# Designing a minibinder against a Bacteroidota cyclase: a review of the variants

The target is a cyclase from Bacteroidota, possibly one domain of a longer protein. The binder is a 64-residue minibinder. Every structure and outcome here is computed: a structure prediction model scores each interface, and no assay has tested any of them.

Target sequence: MVTIIGQHEVANFAEWKKAFDADEQNRSNAGLKTVGVYTSLKNPNDVTFIFEAPESQGIEAMMTDPAFGEKMKNAGVISVPEIKILNNVQ

Starting design: SKSIAERARERAKAFMKQNAKEYGFDEEALDEEDDEGLSPRARLAKILLEIVTPFFIPYDLANQ

Modelled complex:
């Protein structure tokens, strides 16, 4: 099991959160557990979300590719995201 | 008309389909509604789609 932390700036948190929540069933069906959703204390549109996912060899390959952020920007993502894939250590 | 969430998911799917061969996940699984009995490649595709979809929820989706 791996922990996924995603961070990006959104234009409107309330609208983002509404759309994020509408997709929860799809996440659950894929095996993704939403651990939490957070905003920066200084910027309420600086959003961080945390998932737990089943281990899959391909997750890290895509998410840690240095070109990933540019590929997302070219696909129309407004802000450059940050994503971390983490082992859960005891 | 489609909701913001539906449009974000469609954009995320298009992004994932453009990258499926490079990263080795099952492109066809991205359109599969049945989540039962998925192969490892199909499960990977579904997990990746759900990880990236939140990033495609911008304030203004009018960009396609």
């Amino acid at each position: 099991m791996v922990t996924i932390i995603g961070q990006h700036e959104v234009a409107n948190f309330a609208e983002w959160k509404k759309a994020f929540d509408a997709d929860e069933q799809n996440r659950s069906n894929a095996g993704l557990k939403t651990v939490g959703v957070y905003t920066s204390l200084k910027n309420p549109n600086d959003v961080t979300f945390i998932f737990e996912a089943p281990e899959s060899q391909g997750i890290e390959a895509m998410m840690t590719d240095p070109a990933f952020g540019e590929k997302m920007k070219n696909a129309g993502v407004i802000s450059v995201p940050e994503i971390k894939i983490l082992n859960n250590v005891q | 008309s489609k909701s913001i969430a539906e449009r974000a998911r469609e954009r995320a799917k298009a992004f994932m389909k453009q990258n499926a061969k490079e990263y080795g996940f099952d492109e066809e699984a991205l359109d599969e509604e049945d989540d039962e009995g998925l192969s490892p490649r199909a499960r990977l595709a579904k997990i990746l789609l759900e990880i990236v979809t939140p990033f495609f929820i911008p304030y203004d989706l009018a960009n396609q």

The starting design lies across the target mainly through its first and third helices. On the first helix, the binder's F15 rests against the target's M62, F68, K71, M72 and A75, while Y23 reaches the target's D65 and K71. R9 forms a salt bridge with the target's D23, and E22 forms one with K71. On the third helix, the binder's L44, I47 and L48 cover the target's G58, I59 and M62. Further along, P54, F55, F56 and I57 meet a greasy surface that includes the target's W16, F20, F49, M72 and I83. The starting design is the first running best.

## R11E

With R11E, binding is predicted to hold steady versus the running best. R11 is on the binder's first helix, where its side chain hydrogen-bonds to the backbone of the target's G76. Glutamate reverses the charge and makes no lasting contact with the target. A likely reading is that this single polar contact, at the rim of a largely greasy interface, contributes little. The starting design remains the running best.

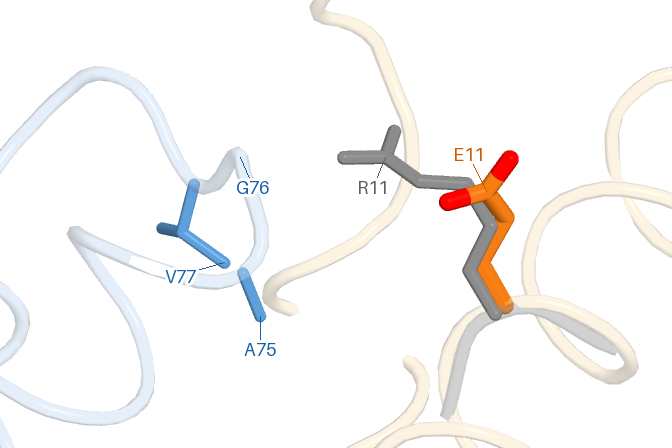
Close-up of R11E, with the old side chain in gray, the new one in orange and the target's A75, G76 and V77 in blue. In every panel, a dashed line is a polar contact in that particular model; a bond that most other predictions lack is treated as absent in the text.

## F55Y

Our model estimates that F55Y does not change binding. F55, on the third helix, sits among the target's G6, H8, F49, M72, P81 and I83. Tyrosine keeps the aromatic ring and most of those neighbors, losing G6 and adding V77. Its hydroxyl also hydrogen-bonds to the backbone of the target's Q7 and E82. Perhaps the new polar contacts only offset the cost of placing a hydroxyl in greasy surroundings. The starting design stays in place.

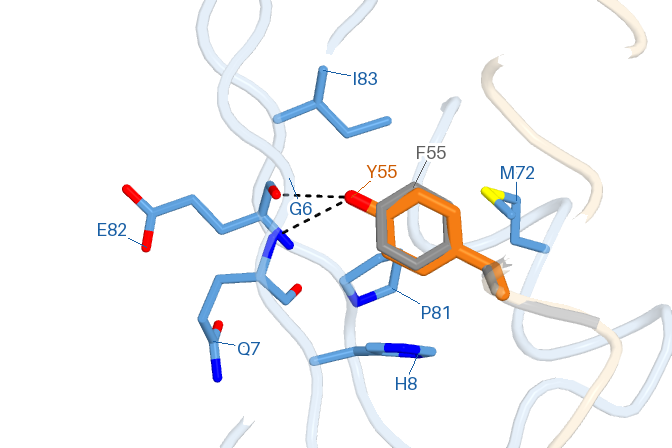
Close-up of F55Y with the target's G6, Q7, H8, M72, P81, E82 and I83.

## R11A and F25D

If the binder undergoes R11A and F25D together, its complex with the target is predicted to form far less readily than the running best. R11 offers the hydrogen bond to G76's backbone, and F25, in a loop, only grazes the target's M62. The model finds no dependable placement for this variant, so there are no new contacts to compare. The old contacts don't explain so large a drop, especially as R11E gives up the same hydrogen bond at no predicted cost. The two changes are not separated, so neither can be blamed. The starting design is kept.

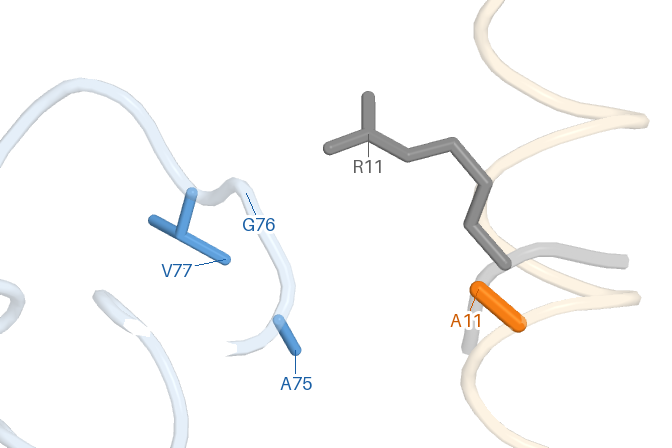
Close-up of R11A, the variant laid onto the earlier design's pose, with the target's A75, G76 and V77.

## F15I

F15I may render the binder, relative to the running best, less potent at binding the target, by the model's estimate. In the middle of the first helix, F15 spreads over the target's M62, F68, K71, M72 and A75. Isoleucine is greasy too, but smaller and without a ring, and it keeps only F68. The whole pose shifts: the binder's R9 loses N26, M16 loses M62 and Y23 loses its packing against D65, while I4, N19 and L44 pick up new neighbors. The smaller side chain probably fills this broad patch poorly. The starting design is still the one to beat.

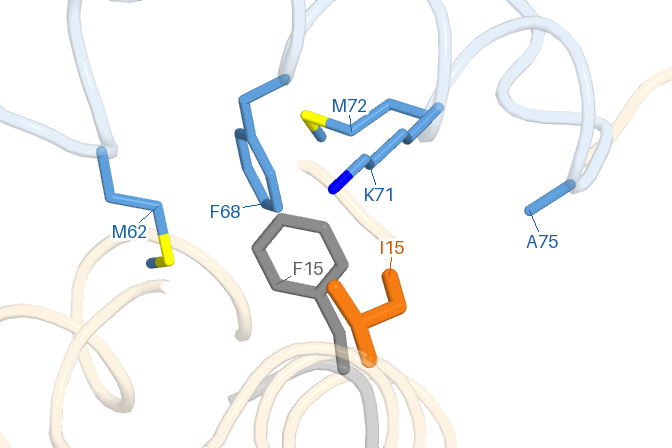
Close-up of F15I with the target's M62, F68, K71, M72 and A75.

## L61V

Computationally, the binder carrying L61V binds favorably compared with the running best. The position is near the end of the third helix, and neither leucine nor valine holds a steady contact with the target. Elsewhere the listed contacts actually thin out: the binder's D35 and R43 both let go of the target's N29, and I51 leaves L32. The contacts therefore don't explain the gain. L61V is carried forward as the new running best.

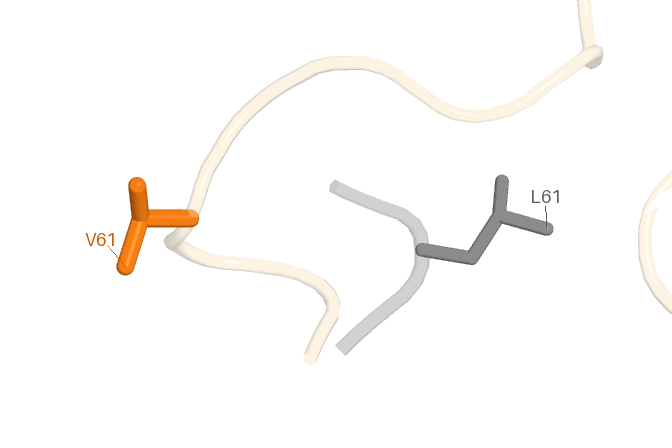
Close-up of L61V, the old binder laid onto the new pose, with no target residue close enough to be drawn.

## Y23G and F56Y

With Y23G and F56Y together, binding is predicted to deteriorate sharply versus the running best. Y23, on the first helix, lies against the target's A61, M62 and D65 and hydrogen-bonds to D65 and K71. F56, on the third, covers M72, A75 and V77. Glycine removes the first side chain entirely, whereas tyrosine merely adds a hydroxyl to the second. The model cannot place this variant reliably, and the pair leaves open which change matters more. The L61V design remains the running best.

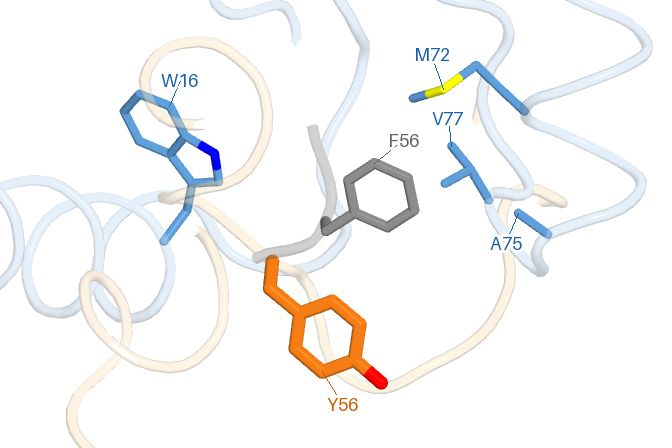
Close-up of F56Y, the variant laid onto the earlier design's pose, with the target's W16, M72, A75 and V77.

## E50D and D60L

Our model estimates that E50D and D60L together boost binding. E50, on the third helix, sits near the target's D23, a like charge, and also touches N26, R27 and L32. The shorter aspartate is still near D23 and keeps only R27. At the helix's far end, D60 gives up its contact with the target's I78, and leucine finds no steady replacement. Other binder residues gain: D35 meets N29, I47 meets A30 and I51 meets L32. Those gains may help, but the two changes cannot be credited separately. Both are carried forward, alongside L61V.

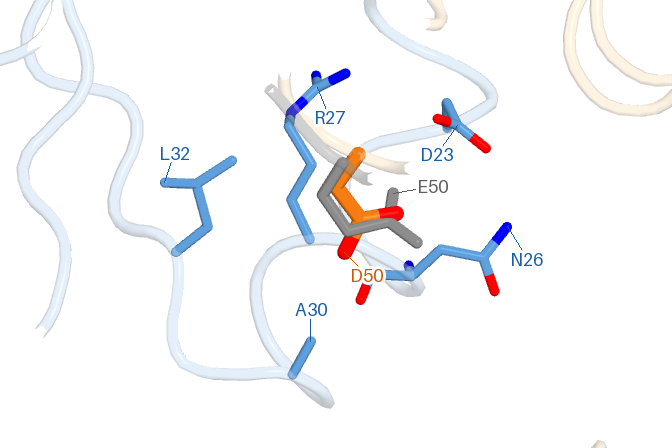
Close-up of E50D with the target's D23, N26, R27, A30 and L32.

## K46G

If the binder undergoes K46G, its complex with the target is predicted to form less readily than the running best. K46 is on the third helix and only brushes the target's A30, as does the glycine that replaces it. The differences lie elsewhere: the binder's D35 loses N29, L44 loses I59 and I51 loses M63, while Y23 gains F68. Glycine makes a helix more flexible, which may loosen the greasy residues beside it. The running best is unchanged.

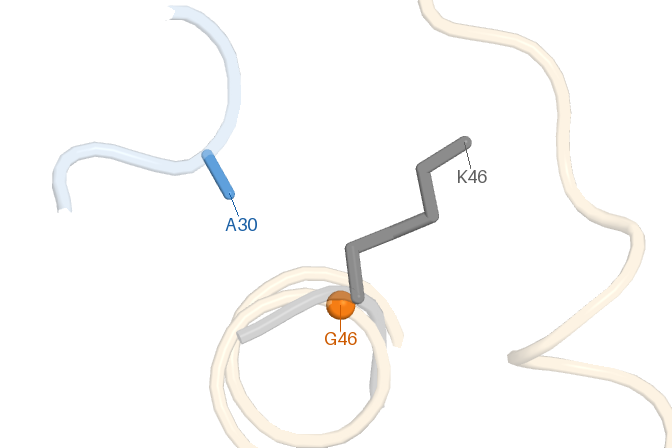
Close-up of K46G with the target's A30.

## D50P

D50P may render the binder, relative to the running best, less potent at binding the target, according to the prediction. D50 sits close to the target's D23 and against R27. Proline removes the like charge and touches more of the target, adding A30 and L32 to R27. Yet the binder's R9 loses its salt bridge with D23, D35 loses N29 and I47 loses A30, with only a new contact from P58 to I78 in return. Proline fits poorly inside a helix, so a disturbed backbone is a plausible cause. The running best keeps D50.

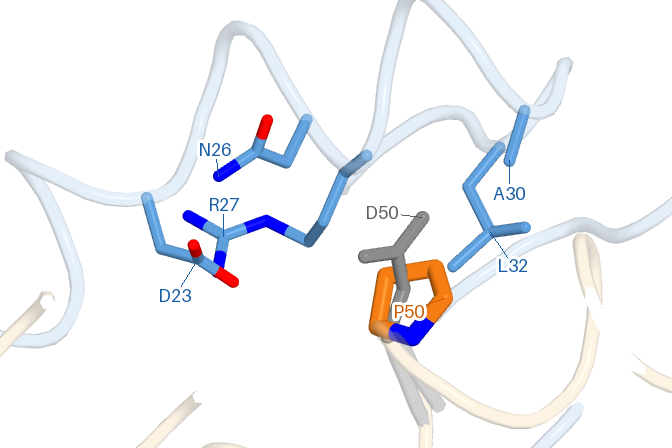
Close-up of D50P with the target's D23, N26, R27, A30 and L32.

## V52E

Computationally, the binder carrying V52E binds far less favorably than the running best. V52, on the third helix, rests against the target's F68. Glutamate puts a longer, charged side chain where a small greasy one was, and the model no longer finds a dependable pose. A charge facing this greasy surface is the likely problem. V52 stays.

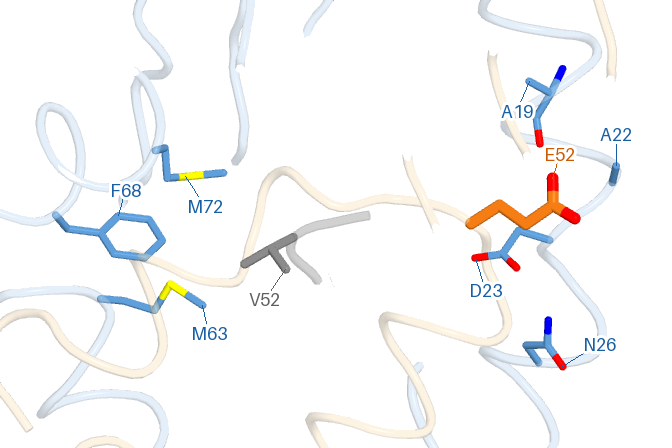
Close-up of V52E, the variant laid onto the earlier design's pose, with the target's A19, A22, D23, N26, M63, F68 and M72.

## F15Y and Y59K

With F15Y and Y59K together, binding is predicted to deteriorate versus the running best. F15 now covers the target's F68, K71, M72 and A75; tyrosine trades F68 for M62 and keeps the rest. Y59, near the end of the third helix, lightly touches A11, N12 and I78, and lysine settles against A11 and I78. The binder's L60 gains E15, while F55 loses V77. These modest shifts don't account for the drop, and the pair doesn't show which change causes it. Neither is kept.

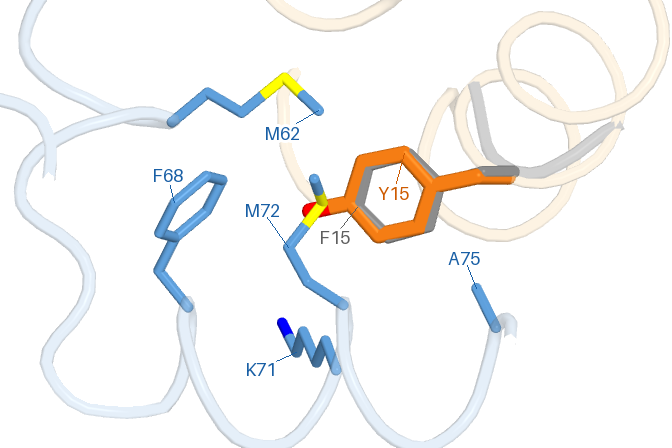
Close-up of F15Y with the target's M62, F68, K71, M72 and A75.

## F15H

Our model estimates that F15H diminishes binding. Histidine retains a ring and still meets the target's K71, M72 and A75, but it loses F68. The binder's R11 gains a hydrogen bond to A75's backbone and P58 gains I78, while D35 loses N29 and I47 loses A30. Histidine is smaller and more polar than phenylalanine, which probably suits this greasy patch less well. F15 remains in the running best.

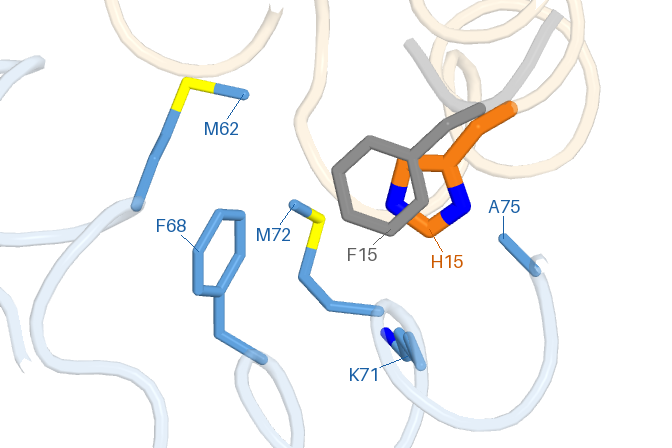
Close-up of F15H with the target's M62, F68, K71, M72 and A75.

## D35P and P54M

If the binder undergoes D35P and P54M together, its complex with the target is predicted to form as readily as the running best. In its loop, residue 35 touches the target's N29 before and after. On the third helix, P54 lies against F20 and F49, and its backbone hydrogen-bonds to W16. Methionine loses that hydrogen bond but stays on F20 and F49 and adds F51. Meanwhile the binder's Y23 swaps D65 for F68 and K71. Methionine is also greasy, which may be why the change is tolerated. The running best is retained.

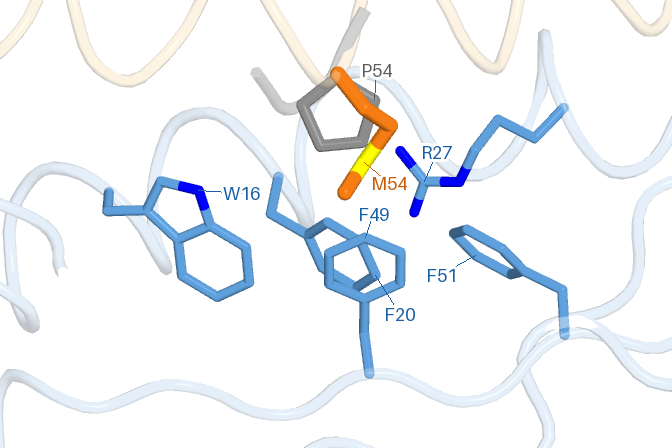
Close-up of P54M with the target's W16, F20, R27, F49 and F51.

## L48G

L48G may render the binder, relative to the running best, much less potent at binding the target, as modelled. L48 is at the center of the third helix's contact face, against the target's I59 and M62. Glycine has no side chain to cover them, and it also makes the helix more flexible. The model offers no trustworthy pose, and the lost greasy contact is a reasonable explanation. L48 stays.

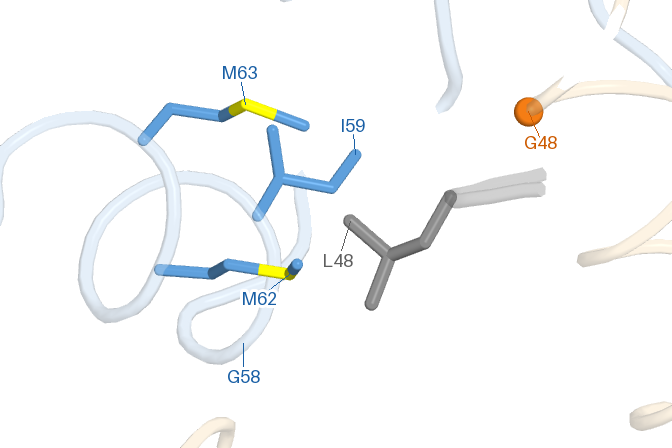
Close-up of L48G, the variant laid onto the earlier design's pose, with the target's G58, I59, M62 and M63.

## Y59R

Computationally, the binder carrying Y59R binds unfavorably compared with the running best. Tyrosine only skims the target's A11, N12 and I78, whereas arginine lies more firmly against A11 and I78. The binder's Y23 also gains packing against K71. On contacts alone this looks no worse, so they don't explain the loss. Y59 is kept.

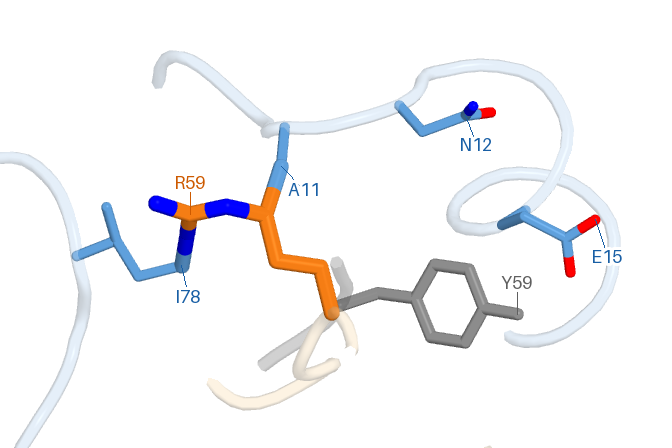
Close-up of Y59R with the target's A11, N12, E15 and I78.

## F56R and Y59F

With F56R and Y59F together, binding is predicted to deteriorate greatly versus the running best. F56 covers the target's M72, A75 and V77. Arginine keeps V77 but exchanges the other two for V10, G76 and I78, and its side chain hydrogen-bonds to E9's backbone. Phenylalanine at 59 holds no steady contact. The pose shifts, and on the first helix the binder's A5 loses A19 and R9 loses N26. Putting a charge in place of a greasy ring may be the larger disturbance, but the pair does not prove it. The running best stands.

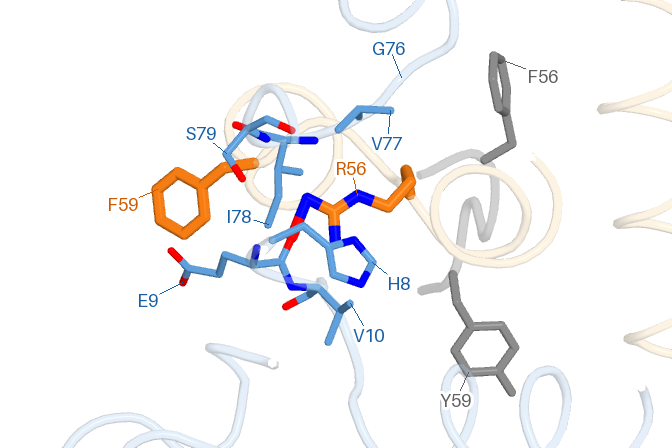
Close-up of F56R and Y59F, the old binder laid onto the new pose, with the target's H8, E9, V10, G76, V77, I78 and S79.

## E22D and Y23E

Our model estimates that E22D and Y23E together diminish binding. On the first helix, D22 keeps the salt bridge to the target's K71. E23 also forms a salt bridge with K71 and still touches M62, but it replaces tyrosine's hydrogen bond to D65 with a like charge nearby. The binder's I47 and I51 lose A30 and M63, while R11 and P58 gain contacts. Repulsion between E23 and D65 may contribute, though the two changes are not separated. Both original residues are kept.

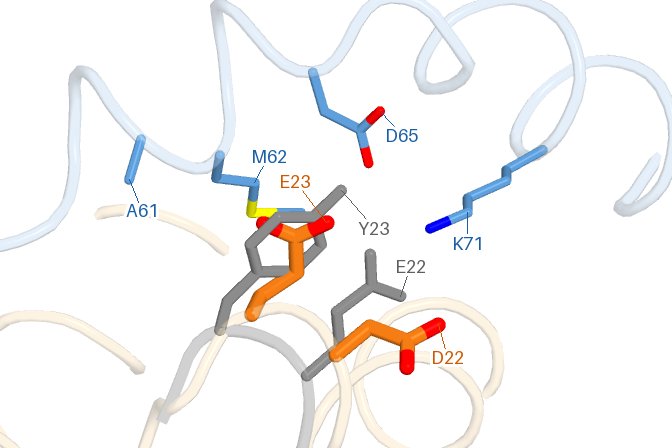
Close-up of Y23E and E22D with the target's A61, M62, D65 and K71.

## P58A

If the binder undergoes P58A, its complex with the target is predicted to form more readily than the running best. P58, late in the third helix, only brushes the target's I78; alanine just as lightly meets H8, V10 and W16. Nearby, the binder's P54 gains F51 and V61 gains N12, while F55 loses G6. Alanine suits a helix better than proline does, which may let this end settle more favorably. P58A becomes part of the running best.

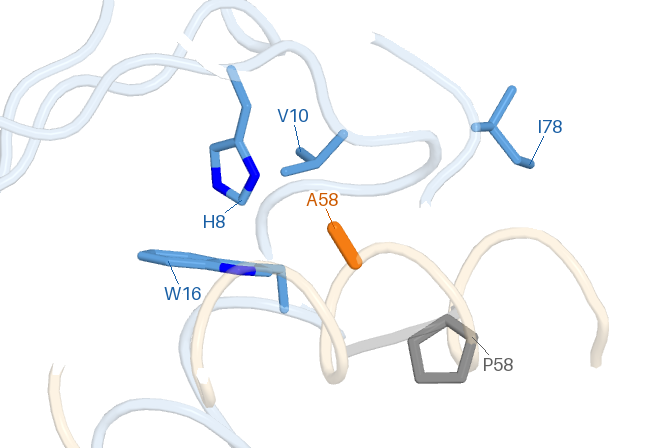
Close-up of P58A with the target's H8, V10, W16 and I78.

## The final design

The overall best carries L61V, E50D, D60L and P58A, and is predicted to bind far better than the starting design.

Final design: SKSIAERARERAKAFMKQNAKEYGFDEEALDEEDDEGLSPRARLAKILLDIVTPFFIAYLVANQ

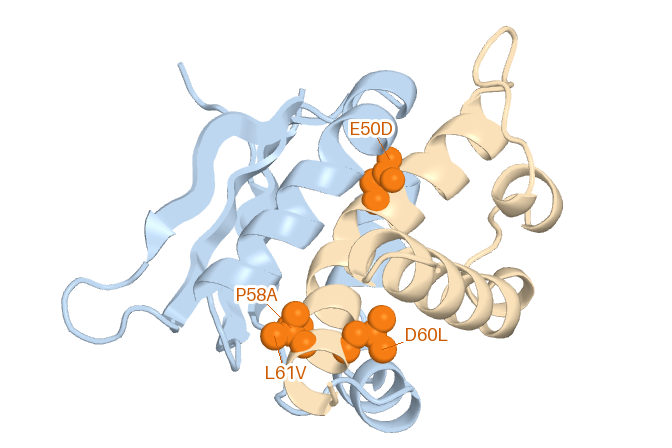
The whole final complex, with the target in pale blue, the binder in pale orange and the side chains that differ from the start as orange spheres.

## What this target wants from a binder

The predictions favor two helices that lay greasy side chains across the target. On the first, position 15 wants phenylalanine: isoleucine and histidine each fare worse alone, and tyrosine does so alongside another change. On the third, position 48 needs a greasy side chain to cover I59 and M62, and position 52 a small greasy one near F68. Position 55 accepts phenylalanine or tyrosine. Position 56 appears to want phenylalanine, though both alternatives were tried only in pairs.

Polar residues matter around the edges. Y23 and E22 serve D65 and K71 well, and R9 pairs with D23. Position 11 tolerates the loss of its hydrogen bond when glutamate replaces arginine. Position 59 is best left as tyrosine: arginine alone lowers predicted binding, and lysine and phenylalanine appear only in losing pairs.

The third helix also needs a sound backbone. The predictions disfavor glycine at 46 and 48 and proline at 50, and they favor alanine over proline at 58. Avoid a negative charge at 52, and be wary of one at 23, near D65. Finally, contacts are an incomplete guide: L61V improves the prediction without touching the target, while Y59R adds contact and lowers it.